Q: A lone tyrosine sits in a helix of our target, sulfurtransferase complex subunit TusB from a Deltaproteobacteria bacterium. The binder is a nanobody, numbered sequentially rather than by an antibody scheme.

Target: MGTLFIFSKSPWIRRDMETWLPRVGENDQVMLIQDAVLALKKGSAAGISGRLSALRGRLWALEADLAARGLGPGGASVVDYAGAVELIAQARRVLAL

Starting nanobody: QVQLQESGGGSVQPGGSLTLSCAASGYTSGIVAMGWFRQAPGKENEGVAAIDLRSGSTTYADSVKGRFTISRDNAKDTVYLRMNSLKPEDTAIYYCASIQRDRSGSYYNFYWGQGTQVTVSS

In silico complex, binder last:
Amino acid sequence: MGTLFIFSKSPWIRRDMETWLPRVGENDQVMLIQDAVLALKKGSAAGISGRLSALRGRLWALEADLAARGLGPGGASVVDYAGAVELIAQARRVLAL
Amino acid sequence: QVQLQESGGGSVQPGGSLTLSCAASGYTSGIVAMGWFRQAPGKENEGVAAIDLRSGSTTYADSVKGRFTISRDNAKDTVYLRMNSLKPEDTAIYYCASIQRDRSGSYYNFYWGQGTQVTVSS
Repeated sequence: MGTLFIFSKSPWIRRDMETWLPRVGENDQVMLIQDAVLALKKGSAAGISGRLSALRGRLWALEADLAARGLGPGGASVVDYAGAVELIAQARRVLAL
Repeated sequence: QVQLQESGGGSVQPGGSLTLSCAASGYTSGIVAMGWFRQAPGKENEGVAAIDLRSGSTTYADSVKGRFTISRDNAKDTVYLRMNSLKPEDTAIYYCASIQRDRSGSYYNFYWGQGTQVTVSS
């Protein structure tokens, strides 16, 4: 298992995803939490929507944060907090951004 | 900041039982989930069990389902891993992990302990 990249900030406020998504490799996974789940909403920056689509099967979103913002999962798999702990535990390294 | 302290590891014979505990201390009010992972020599980390502290929902690795139980002490920021019917394959260092929302609520912090050794040998 590779690196778990965790994004927490809105793509409308921060450019963390533009910086780090190009570094996500084939064995890596991405989890969106907090305002980062807004990246799954239509109209996100064009530079990240294509990269997120390429992560199908390796892209996760926290259920509580989707529900709090009235969002569906989009192309992401959904995890609760217990699932999030399991993703963290399986990763060789966790990078929280 | 949160500190995690594992305890309860040791040596047992196959078929034996152990209970691990993980106590969280420091700023604990934002902890939303806790769980366990393990690492055997020469192997990658394996998630074992986790509990969502808001809902009580639990998850287990297939390799431990029916033998291990994760639970929590509602009065403390402590979780337990009751391990029954232990096998040599369960030999590993067991680490506690936690997810916590920070004080601002802006992002999650991830913490893990130093680990506790479990050895199952005939």

What kind of evidence do we have?

A: Every structure here is predicted, and every statement about binding is inferred from those models, with nothing measured. The starting nanobody, our first baseline, has no reliable placement on the target.

Q: Round one mutates the nanobody with Val32→Leu in CDR1 and Ile99→Arg in CDR3. What happens?

A: The pair underperforms in silico. Neither version docks convincingly, so contacts cannot explain why.

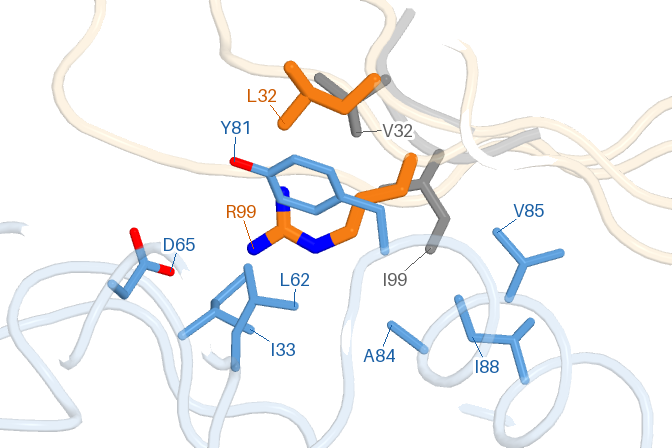
Val32→Leu and Ile99→Arg near target Tyr81, Val85 and Ile88, with old side chains gray, new ones orange and target residues blue. The close-ups each come from a single predicted structure, whose polar contacts are dashed; the text follows the consensus of the predictions, so the two can differ.

Q: What about Ile99→Arg with Ser106→Thr, also in CDR3?

A: Predicted affinity is lower, and the placement remains uncertain.

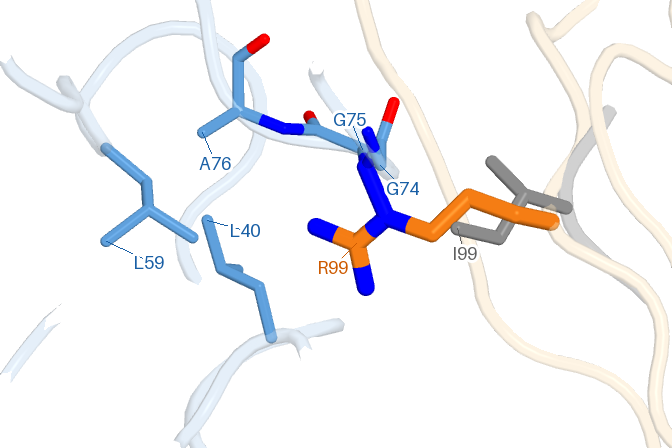
Ile99→Arg near target Leu40, Leu59 and Gly74, with the old binder overlaid on the new pose.

Q: And Ile99→Lys alone?

A: Predicted binding is reduced, again without a dependable pose. A positive charge here has not helped, and the starting sequence remains the baseline.

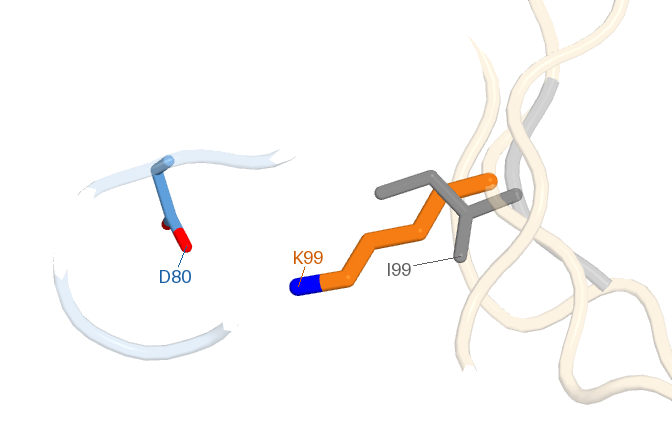
Ile99→Lys near target Asp80, with the old binder overlaid on the new pose.

Q: What does Ala33→Gly do in CDR1?

A: It outperforms the start by a wide margin in silico and becomes the baseline. A credible pose appears, with Gly33 lightly touching the target's Tyr81 and Val85. Removing the methyl group may let the nanobody settle closer to that helix.

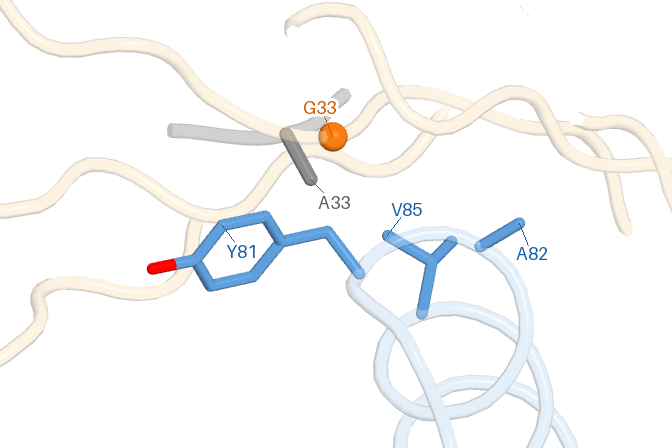
Ala33→Gly beside target Tyr81, Ala82 and Val85.

Q: Round five combines Val32→Ile, Gly35→Ala, Ser55→Asp and Ile99→Lys. How does it fare?

A: Predicted affinity is far lower, and the pose becomes unreliable. In the baseline, Val32 rests on target Tyr81, Gly35 grazes Val85, Ser55 in CDR2 brushes Asp80, and Ile99 lies against Ala84, Val85 and Ile88. Lysine on that nonpolar patch or aspartate beside an acid could hurt, but no single mutation can be blamed.

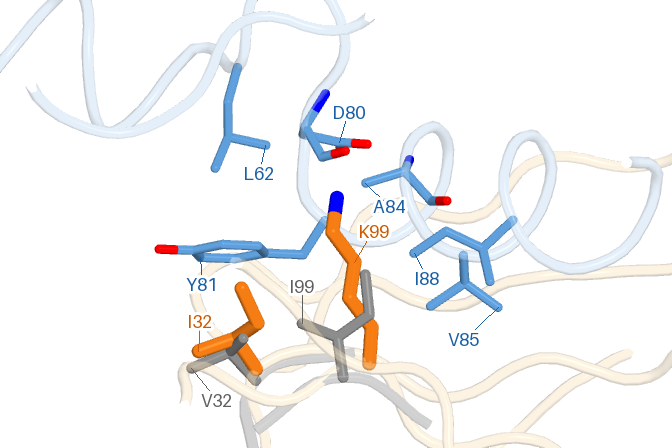
Ile99→Lys and Val32→Ile near target Tyr81, Val85 and Ile88, with the variant overlaid on the earlier pose.

Q: How about Asp52→Leu in CDR2, with Ala97→Asp, Gly105→Glu and Tyr108→Asp in CDR3?

A: The set underperforms badly in silico and has no trustworthy pose. In the baseline, Asp52 hydrogen-bonds to the backbone of target Tyr81, Ala97 grazes Val85, and the Gly105 backbone bonds to Gln34. Tyr108 lies against the target's Ile33, Gln34 and Leu62 and hydrogen-bonds to Asp65 and Tyr81. Replacing that ring with an acid near Asp65 is one plausible cause.

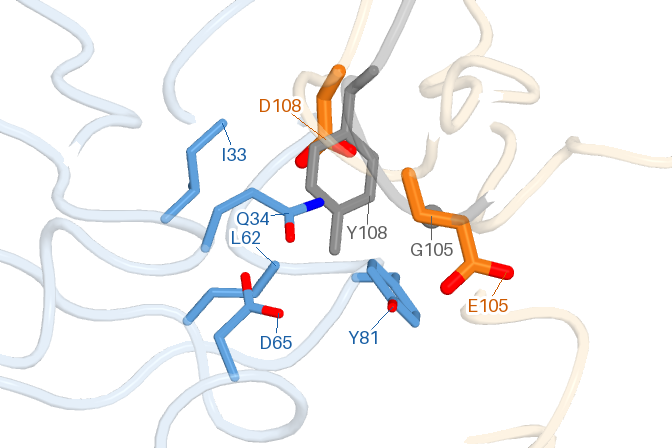
Tyr108→Asp and Gly105→Glu near target Gln34, Asp65 and Tyr81, with the variant overlaid on the earlier pose.

Q: What comes of Thr59→Arg in CDR2 and Phe110→Trp in CDR3?

A: Predicted binding is improved, and both enter the baseline. Arg59 keeps threonine's contact with target Ala82, reaches Gly83 and forms a salt bridge with Glu86. Trp110 keeps phenylalanine's contacts with target Ile6 and Ile88, and its larger ring extends to Val94 and Ala96. Either gain could offset the contacts with Glu86 that the nanobody's Val48 and Ala50 lose.

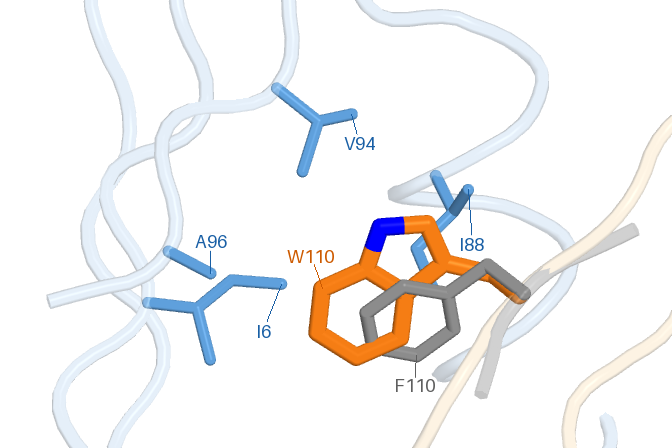
Phe110→Trp among target Ile6, Ile88, Val94 and Ala96.

Q: And Val32→Ile by itself?

A: Predicted affinity is lower. Both side chains lean on target Tyr81, so the extra carbon brings no new partner, and the contacts leave the drop unexplained.

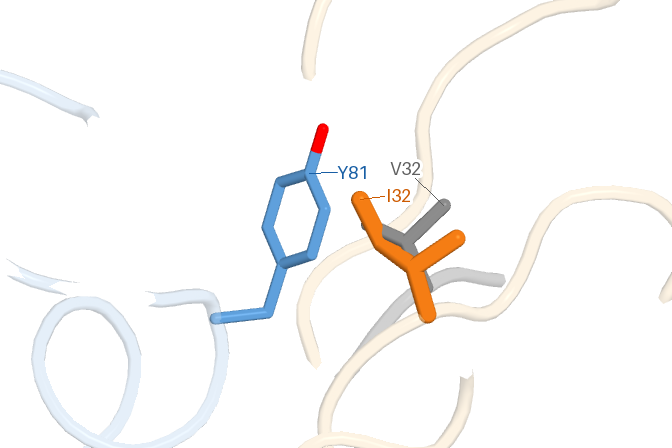
Val32→Ile beside target Tyr81.

Q: Round nine pairs Val32→Leu with Gly33→Ala. What is the result?

A: This variant underperforms in silico. Both residues press on target Tyr81, and the nanobody's Arg101 gains a hydrogen bond to it. However, CDR2 loses Ala50's contact with target Val85, along with those of Asp52 and Ser57 with Asp80. Extra bulk in CDR1 may ease the neighboring loop away.

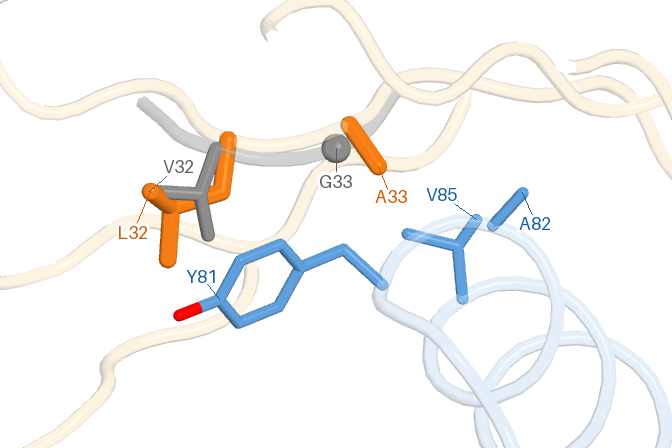
Gly33→Ala and Val32→Leu beside target Tyr81, Ala82 and Val85.

Q: What about Gly33→Lys with Asp52→Glu?

A: Predicted binding is sharply reduced, with no convincing placement. Lysine probably cannot fit where glycine skims target Tyr81 and Val85. The longer glutamate might also miss Asp52's hydrogen bond to the Tyr81 backbone.

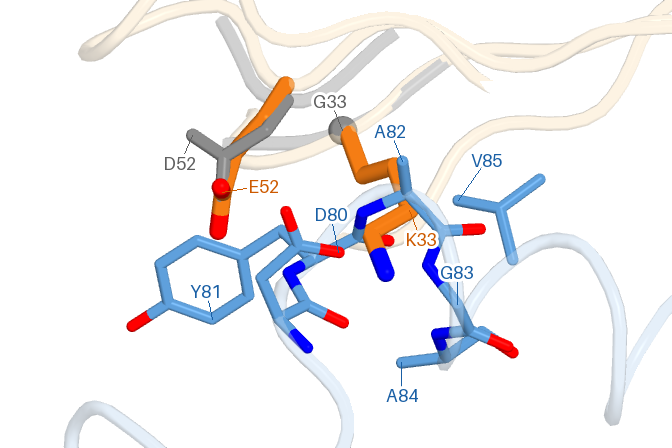
Asp52→Glu and Gly33→Lys near target Asp80, Tyr81 and Val85, with the variant overlaid on the earlier pose.

Q: Round eleven changes CDR3 with Ala97→Asn, Arg101→Ile, Ser106→Thr and Asn109→Arg. How does it compare?

A: It outperforms the baseline in silico and replaces it. Asn97 turns a slight touch on target Val85 into a hydrogen bond to its backbone, and the nanobody's Ile99 gains contact with Ala84 and Ile88. Position 101 gives up a salt bridge with target Asp65, and 106 a backbone hydrogen bond to Gln34; both now just brush Gln34. Position 109 has no stable partner either way. The credit belongs to the set.

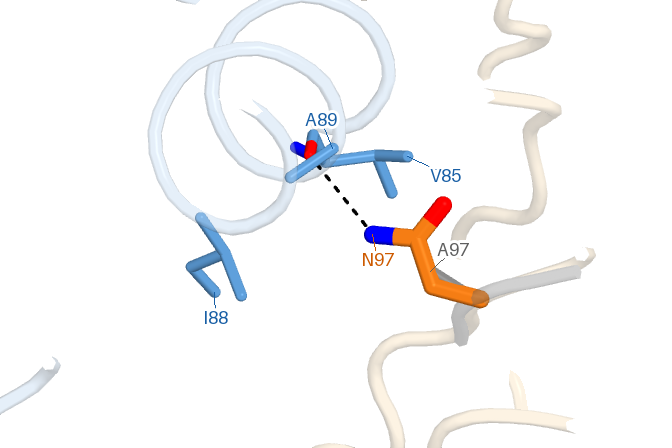
Ala97→Asn beside target Val85, Ile88 and Ala89.

Q: And Ser29→Asp in CDR1 with Asp102→Asn in CDR3?

A: Predicted affinity is higher, so both are carried forward. Neither position touches the target consistently before or after, so contacts do not account for the gain.

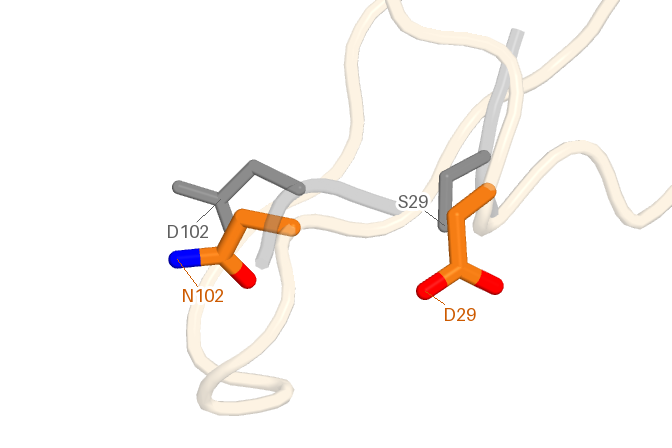
Ser29→Asp and Asp102→Asn, with no target residue close enough to draw.

Q: What do Thr106→Ser and Tyr108→Glu do?

A: Predicted binding is greatly reduced. Ser106 no longer reaches target Gln34, while Glu108 loses the ring's contacts and sits near the like charge of Asp65, which probably repels it. The pose shifts, and the nanobody's Asn45, Gly105 and Trp112 lose hold of target Ala89, Gln34 and Ile88, respectively.

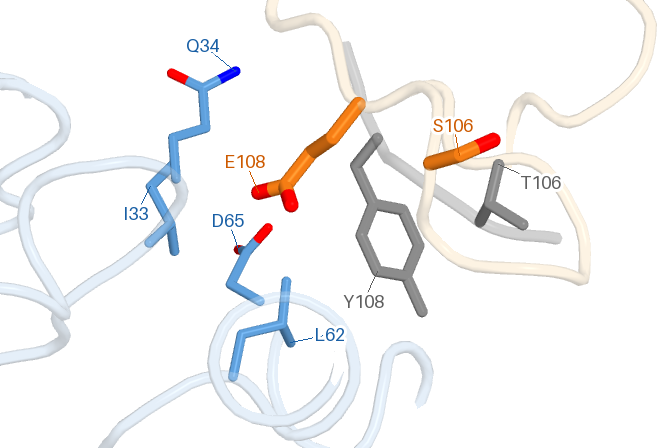
Tyr108→Glu and Thr106→Ser near target Ile33, Gln34, Leu62 and Asp65, with the old binder overlaid on the new pose.

Q: How about Asp52→His with Tyr107→Asn?

A: Predicted affinity is much lower, and the docking becomes uncertain. Tyr107 only grazes target Gln34 in the baseline, whereas Asp52 bonds to the Tyr81 backbone. That bond may be worth the nearby like charge of target Asp80, though the pair cannot be separated.

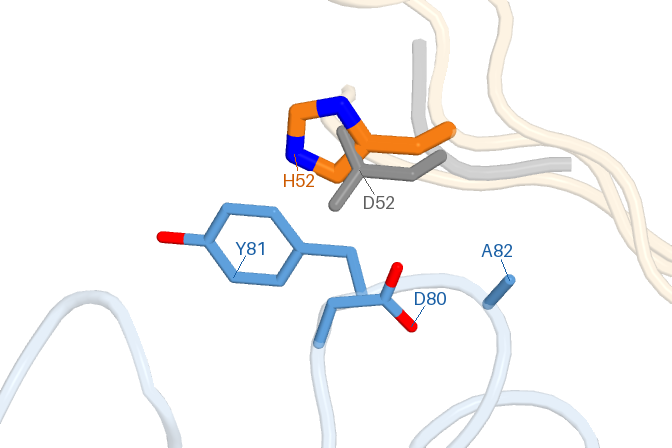
Asp52→His near target Asp80, Tyr81 and Ala82, with the variant overlaid on the earlier pose.

Q: What does Val32→Ile do on this baseline?

A: It underperforms heavily in silico, and this time no reliable pose remains. The space where valine meets target Tyr81 may be too tight for anything larger.

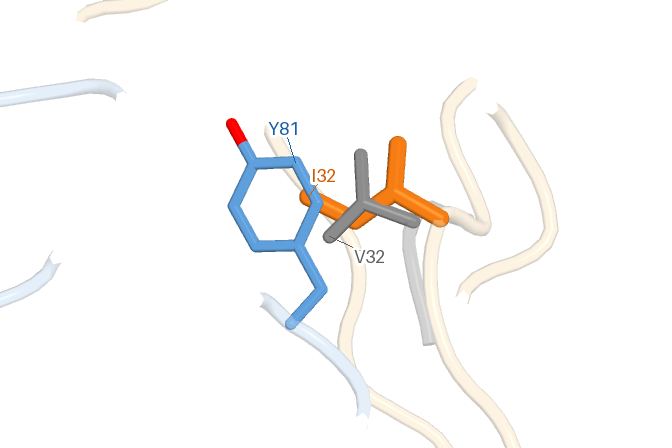
Val32→Ile next to target Tyr81.

Q: And Ile51→Leu in CDR2?

A: Predicted binding is essentially unchanged, and the baseline keeps isoleucine. Either isomer only skims target Ala82. The nanobody's Arg54 loses its contact with Tyr81, at little apparent cost.

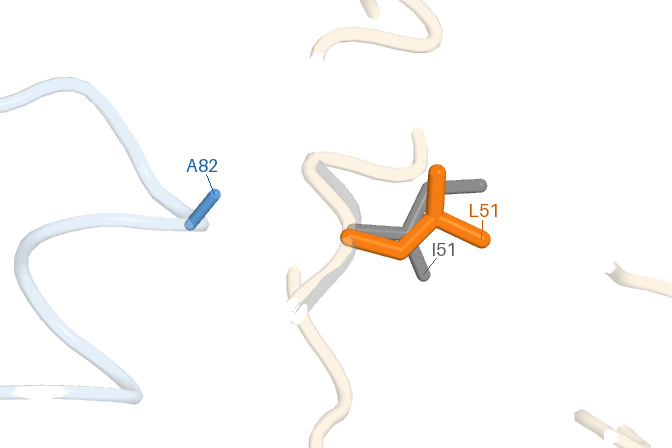
Ile51→Leu near target Ala82.

Q: What about Tyr108→Lys?

A: Predicted affinity is far lower. Lysine keeps only the contact with target Ile33, losing Gln34, Leu62 and the hydrogen bonds to Asp65 and Tyr81. Since neither charge substitutes well, the ring's shape and hydroxyl seem to be what matter.

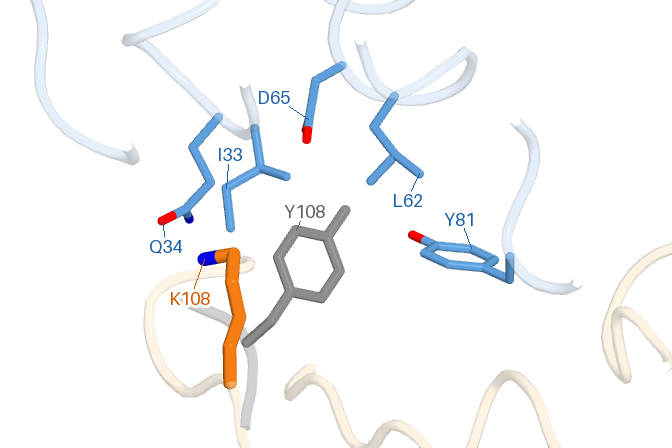
Tyr108→Lys among target Ile33, Gln34, Leu62, Asp65 and Tyr81.

Q: And Met34→Phe in CDR1?

A: Predicted binding is strongly reduced. Both residues just touch target Val85, but the nanobody's Ala50 loses its contact there. This position usually points into a nanobody's core, so a rigid ring may distort the binding face indirectly.

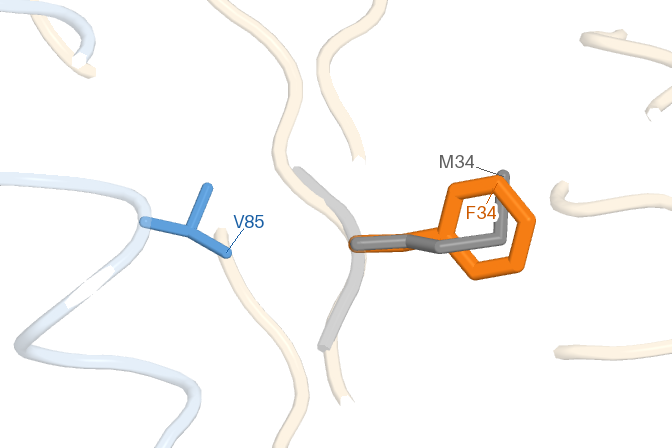
Met34→Phe near target Val85.

Q: Which design comes out best?

A: The baseline from round twelve, which far outperforms the start in silico and has a confidently modelled interface. It carries Ser29→Asp, Ala33→Gly, Thr59→Arg, Ala97→Asn, Arg101→Ile, Asp102→Asn, Ser106→Thr, Asn109→Arg and Phe110→Trp.

Final nanobody: QVQLQESGGGSVQPGGSLTLSCAASGYTDGIVGMGWFRQAPGKENEGVAAIDLRSGSTRYADSVKGRFTISRDNAKDTVYLRMNSLKPEDTAIYYCNSIQINRSGTYYRWYWGQGTQVTVSS

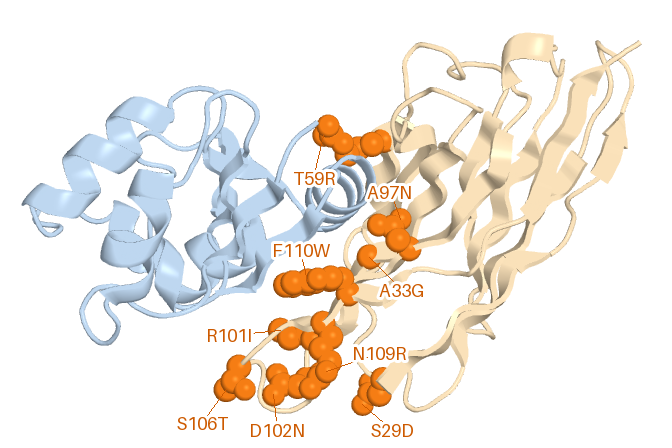
The final complex, with the target pale blue, the binder pale orange and side chains that differ from the start as orange spheres.

Q: What does this target want from a binder?

A: The predictions favor a close fit around the target's Tyr81 and the helix that follows it. On the nanobody, that means glycine at 33, valine at 32, and a tyrosine at 108 that hydrogen-bonds to target Asp65 and Tyr81.

They also favor nonpolar cover, with Ile99 over the target's Ala84, Val85 and Ile88, and Trp110 over Ile6, Ile88, Val94 and Ala96. Framework residues Phe37 and Trp112 add contact with target Ala89 and Ile88. The favored polar partners are Arg59 for target Glu86, and Asp52 and Asn97 for the backbone of Tyr81 and Val85, though none of these three is changed in isolation.

The models argue against extra bulk at nanobody positions 32 to 34, a positive charge at 99, and either charge in place of Tyr108.